Client: The target is a putative transmembrane protein from Paraburkholderia.

Target sequence: MRTASKIAASAVAGAMAACLCIRSTRAQVDESVLTAAYVYNMTQFVTWPAGSLTDTQLVVCASGQGGLSSELEKFAGKATGGRIWTVAALAGNEKPSRCNVIVLERETPVSRALADVLASDSPVLVIANFDMGSRPWIVRLFTEDDHIRFDIDKSEAGRRRLSLSSRLLRLARSVL

Starting binder: MNTIEDFLQFINYMFIYGEGGEISIKTAREFKKELEEIVDNTTDDEEAKDKKDDLFLKYRRQQ

Consultant: The structures and binding effects discussed here are all predictions, and experiments might show something different.

Client: The first variant is M14E+I16T, in binder helix 1. M14 has no stable target contact, while I16 makes a backbone hydrogen bond to target R167.

Consultant: Predicted binding is stronger, and this becomes the incumbent. E14 only grazes target L171, T16 grazes R167, and binder G21 gains a backbone hydrogen bond to target R149. Polar side chains may suit this edge of the site, but neither change can be credited alone.

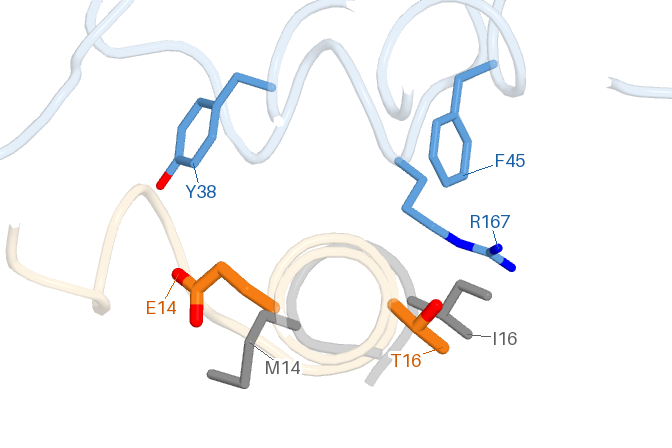
M14E+I16T is shown with old side chains in gray, new ones in orange, and target Y38, F45 and R167 in blue. Only one of the repeated predictions is pictured each time, with dashes for its possible hydrogen bonds; the discussion ignores those that don't recur across predictions.

Client: What about E14A, trimming the glutamate that grazes target L171?

Consultant: It comes out behind in the prediction, so E14 stays. Alanine makes no lasting contact, and binder G21 loses its bond to target R149, although binder E22 gains a salt bridge there. The glutamate's length or charge may help seat the neighboring loop.

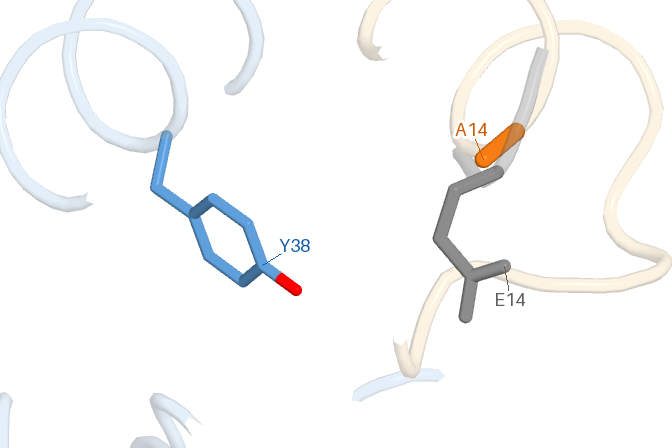
E14A is shown beside target Y38.

Client: Next is F15L+I25L. F15 lies against target Y38, N41, M42, F45 and L171. I25, in helix 2, touches target D30, E31, D146 and I148, with a backbone-to-backbone hydrogen bond to D146.

Consultant: Predicted affinity falls sharply, and both changes are dropped. No reliable binding arrangement emerges, so there are no new contacts to read. Leucine may be too small for the largely hydrophobic pocket around F15, though this pair cannot separate the two effects.

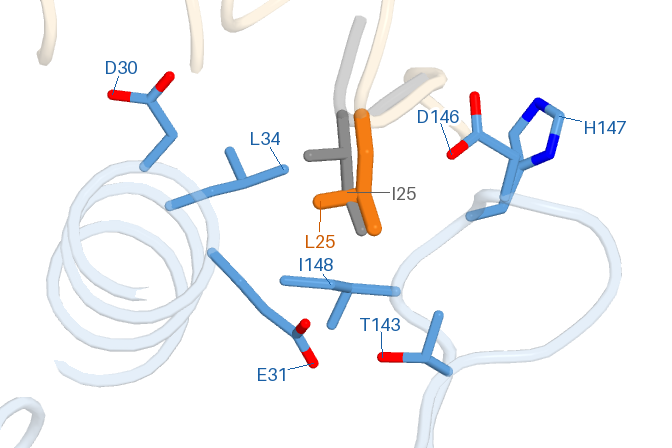
I25L is shown among target residues including D30, E31, D146 and I148.

Client: How does R29Q fare? This helix 2 arginine forms a salt bridge with target D30.

Consultant: Predicted binding is essentially unchanged, and the incumbent stays. Glutamine still rests against D30 without the charge pairing, which suggests that this salt bridge adds little.

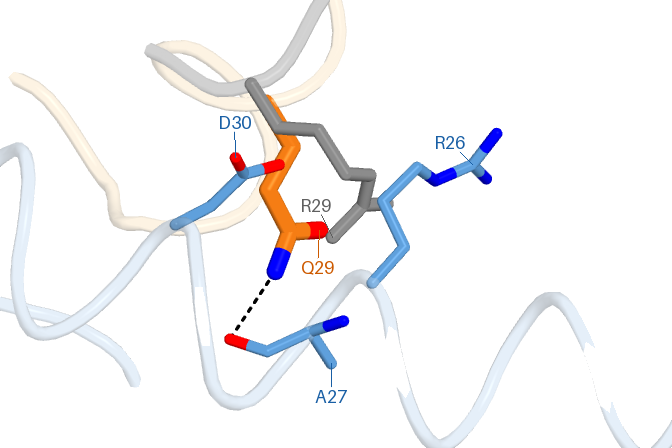
R29Q is shown with target R26, A27 and D30.

Client: And I4L+E22T? I4, in helix 1, touches target K74, F75 and K78, while E22, in the binder's loop, just brushes target H147.

Consultant: The pair comes out ahead in the prediction and is carried forward. L4 only skims K74 and K78, but T22 settles against target Y38. Binder F15 adds target F150 and L168, and binder N12 now packs against target N41. Closer packing at the center may outweigh the looser end, though each change's share is unknown.

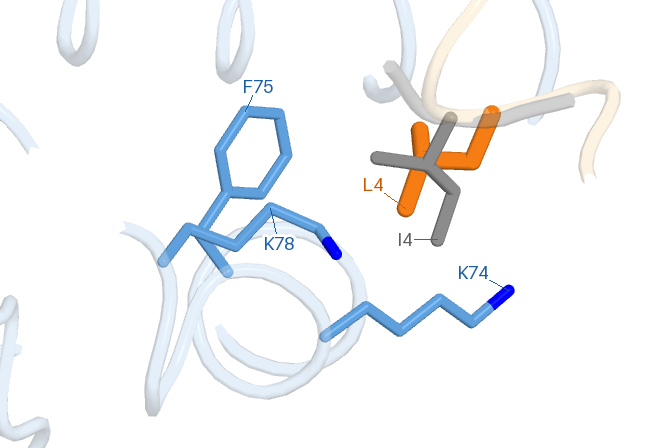
I4L is shown near target K74, F75 and K78.

Client: Then comes L8I+T16E, both in helix 1. L8 contacts target A37, F75 and K78. T16 now touches target F45 and makes a backbone hydrogen bond to R167.

Consultant: Predicted binding is weaker, so neither is kept. I8 touches target Y40 and F75, E16 keeps F45 but loses the R167 bond, and binder F15 loses target F150 and L168. Isoleucine's branching near the backbone or glutamate's extra length could disturb how the helix sits.

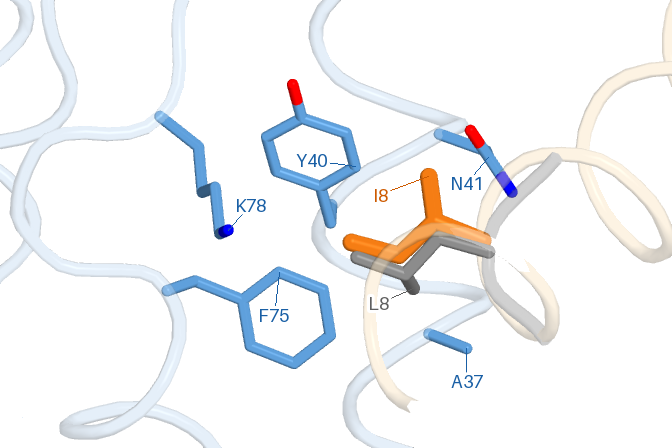
L8I is shown with target A37, Y40, N41, F75 and K78.

Client: What happens with E14D+I25L? E14 now brushes target R167, and I25 contacts target E31, D146 and I148.

Consultant: The prediction is about level, and the incumbent holds. D14 hydrogen-bonds to target Y38 and touches L171. L25 meets target L34 and D146, preserving the backbone bond. Binder F15, however, loses target F150 and a bond to R167, so gains and losses may cancel. Leucine seems tolerable at 25, making F15L the likelier cause of the earlier collapse.

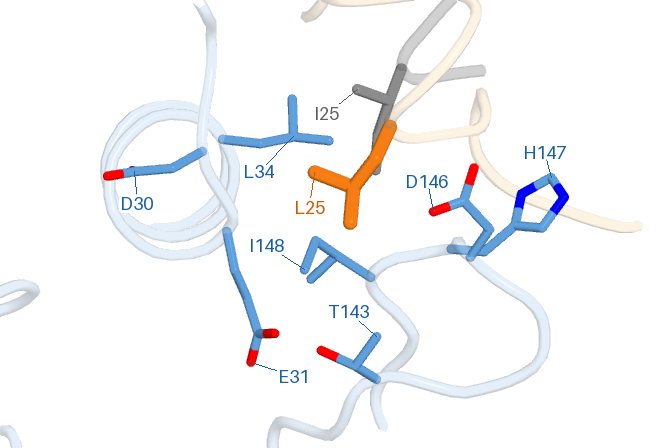
I25L is shown with target residues including E31, L34, D146 and I148.

Client: E19Q alters a binder loop residue with no persistent target contact. Does it matter?

Consultant: Predicted affinity falls, so E19 is retained. Glutamine has no steady partner either, and the contacts do not explain the result. A longer-range effect of the negative charge is one possibility.

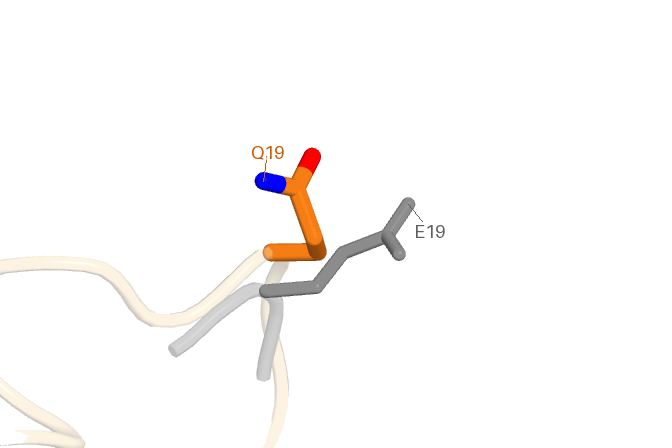
E19Q is shown with no target residue close enough to draw.

Client: Consider I25S+R29N. I25 sits against target E31, D146 and I148, and R29 pairs with target D30.

Consultant: This lands far behind in the prediction and is set aside. S25 keeps the backbone bond to D146 but none of the packing, N29 loses touch with the target, and binder F15 and T16 lose their bonds to target R167. Since R29Q makes little difference, I suspect the missing hydrophobic bulk at 25, though asparagine may contribute.

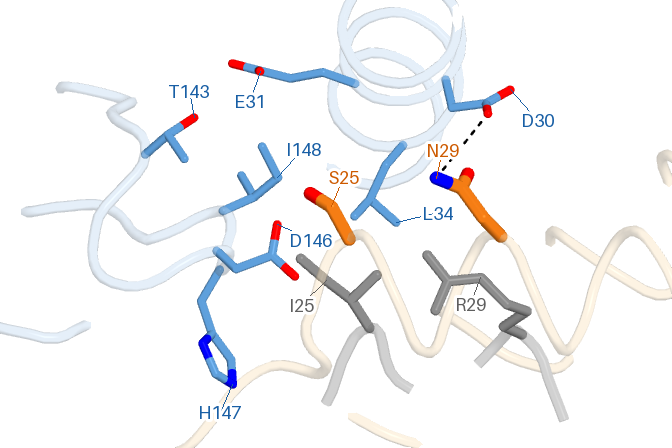
I25S+R29N is shown with target residues including D30, E31, D146 and I148.

Client: What of K32Y, in helix 2? The lysine has no regular target contact in the incumbent.

Consultant: Predicted affinity rises, and Y32 joins the incumbent. The tyrosine lies against target A27 and V29. Its broad ring probably covers these small hydrophobic loop residues better than a flexible, charged lysine can.

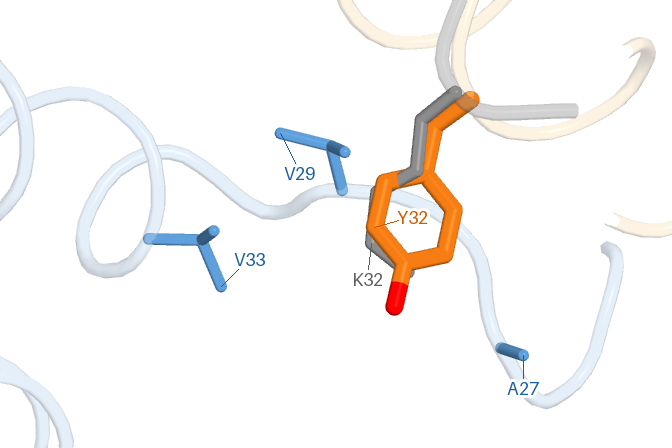
K32Y is shown beside target A27, V29 and V33.

Client: Now E14D+I25E. E14 lightly touches target R167, while I25 still contacts target E31, D146 and I148.

Consultant: Predicted binding is much weaker, and the incumbent stands. The binder adopts a different pose, with D14 hydrogen-bonded to target Y38 and E25 lacking any stable contact. E14D also appears in a level variant, so the likelier problem is placing a negative charge between the acidic E31 and D146.

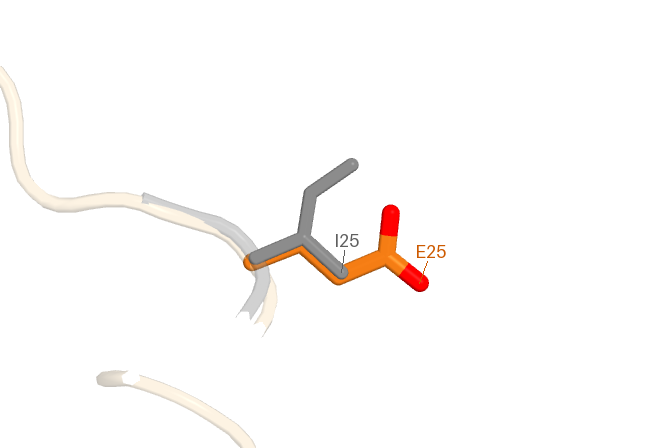
I25E is shown with the old binder laid onto the new pose and no target residue close enough to draw.

Client: How about I11M? This helix 1 isoleucine rests on target L34 and Y38.

Consultant: It comes out behind in the prediction, so I11 stays. Methionine touches the same two residues, leaving no obvious explanation in the contacts. The stiffer isoleucine may fit better or give up less freedom on binding.

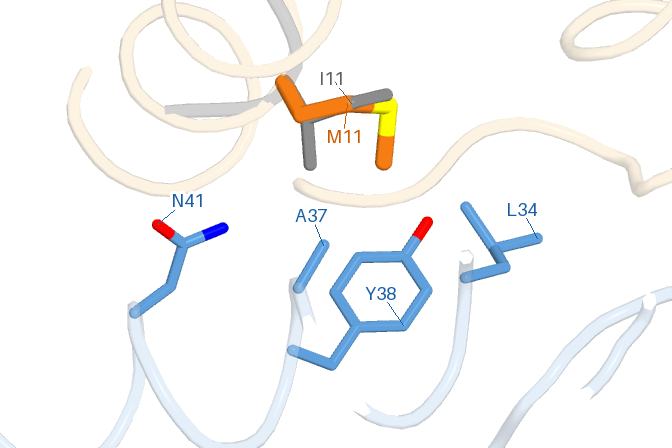
I11M is shown with target L34, A37, Y38 and N41.

Client: And L8M+Y32Q? L8 currently touches target A37 and F75, and Y32 covers target A27 and V29.

Consultant: Predicted affinity falls steeply, and neither change is adopted. M8 keeps the same partners, while Q32 retains only V29. Binder F15 loses target F150, and binder T16 loses target F45. Removing the ring plausibly undoes its benefit, but methionine may also unsettle helix 1.

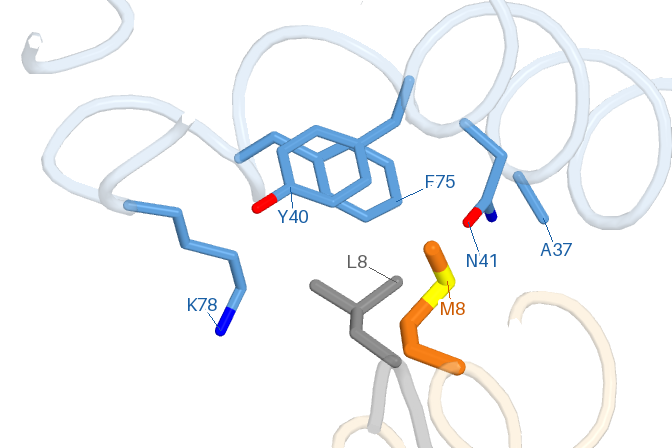
L8M is shown among target A37, Y40, N41, F75 and K78.

Client: Next is T16Y+R29Y. T16 touches target F45 and bonds through its backbone to R167. R29 now lies against target V29 and hydrogen-bonds to that residue's backbone.

Consultant: The prediction puts this far behind, so the incumbent remains. The pose shifts, with Y16 against F45 and R167, and Y29 against target D30. Backbone bonds from binder positions 15, 16 and 18 to R167 all disappear. A bulky ring at 16 may displace that arrangement, although its effect is not isolated.

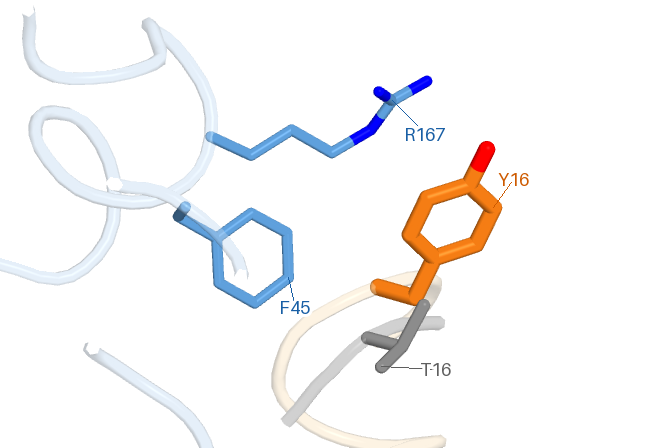
T16Y is shown beside target F45 and R167.

Client: What does R29K+F56V do? R29 has those same contacts with target V29, and F56, in helix 3, has no steady target partner.

Consultant: Predicted binding is stronger, and both changes enter the incumbent. K29 still touches V29 but without the hydrogen bond, and V56 makes no stable target contact. These contacts do not account for the gain, and either change could be responsible.

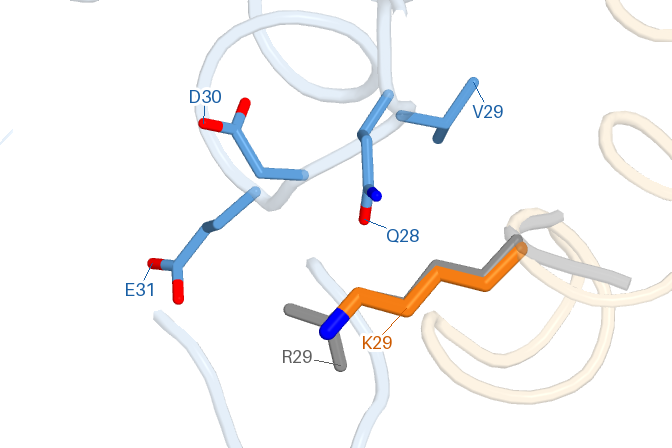
R29K is shown with target Q28, V29, D30 and E31.

Client: Then L4H+T22L. L4 skims target V33 and K74, and T22 rests against target Y38.

Consultant: Predicted affinity holds about steady, so the incumbent is kept. H4 only brushes target V33 and E71. L22 reaches both Y38 and target F150, but binder F15 loses F150, so one contact may simply replace another.

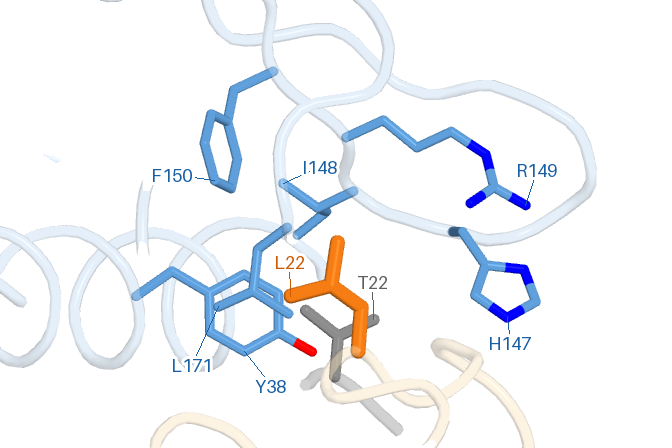
T22L is shown with target residues including Y38, I148 and F150.

Client: How does Q9V+E36L compare? Q9, in helix 1, has no lasting target contact, while E36, in helix 2, forms a salt bridge with target R26.

Consultant: It roughly ties in the prediction and is not carried forward. V9 finds no partner, L36 lies against R26, and binder L8 loses target A37. Packing along the arginine may compensate for the lost salt bridge.

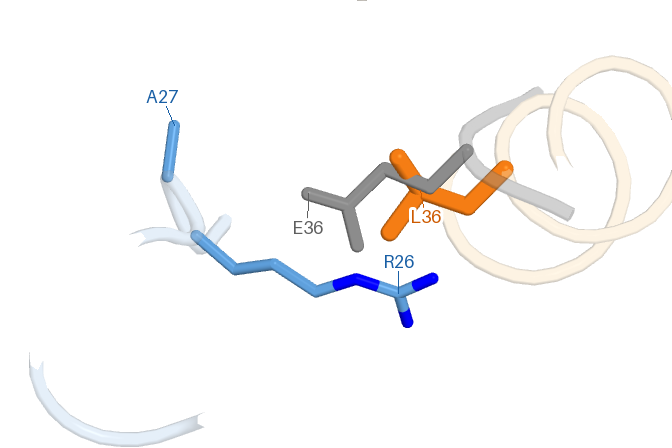
E36L is shown near target R26 and A27.

Client: And V39D, at a helix 2 position with no stable target contact?

Consultant: There is no appreciable change in predicted binding, and V39 stays. Aspartate also lacks a steady partner, and binder L8 loses target A37. This position probably has little influence on the interface.

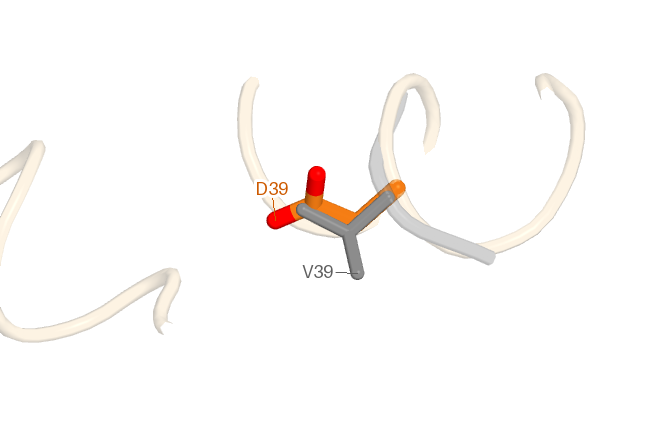
V39D is shown with no target residue near enough to draw.

Client: Which design is best overall?

Consultant: The incumbent carrying I4L+M14E+I16T+E22T+R29K+K32Y+F56V. Its predicted binding is far stronger than the starting binder's, and its interface is modelled with confidence.

Final binder: MNTLEDFLQFINYEFTYGEGGTISIKTAKEFYKELEEIVDNTTDDEEAKDKKDDLVLKYRRQQ

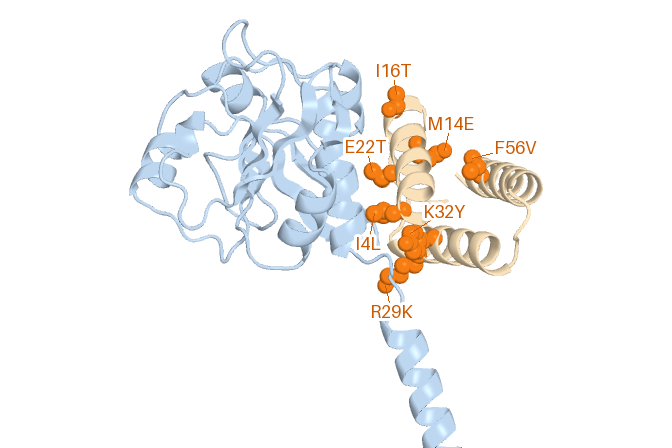
The whole final complex is shown with the target in pale blue, the binder in pale orange, and side chains that differ from the start as orange spheres.

Client: So what does this target want from a binder?

Consultant: The predictions favor a hydrophobic face on helix 1: L8 against target A37 and F75, I11 against target L34 and Y38, and aromatic F15 among target Y38, M42, F45, F150, L168 and L171. Binder N12 supplies hydrogen bonds to target N41 and Q44, while the backbone around a compact T16 engages target R167.

They also favor an aliphatic side chain at binder position 25, whose backbone bonds to target D146, and tyrosine at 32 beside target V29. Glutamates at binder positions 14 and 19 are worth keeping despite little side-chain contact, whereas 9, 36 and 39 appear more tolerant.

In the binder, the predictions argue against methionine at 11 and, less certainly because the changes come in pairs, against shrinking F15, replacing L8, putting serine or glutamate at 25, or putting glutamate or tyrosine at 16.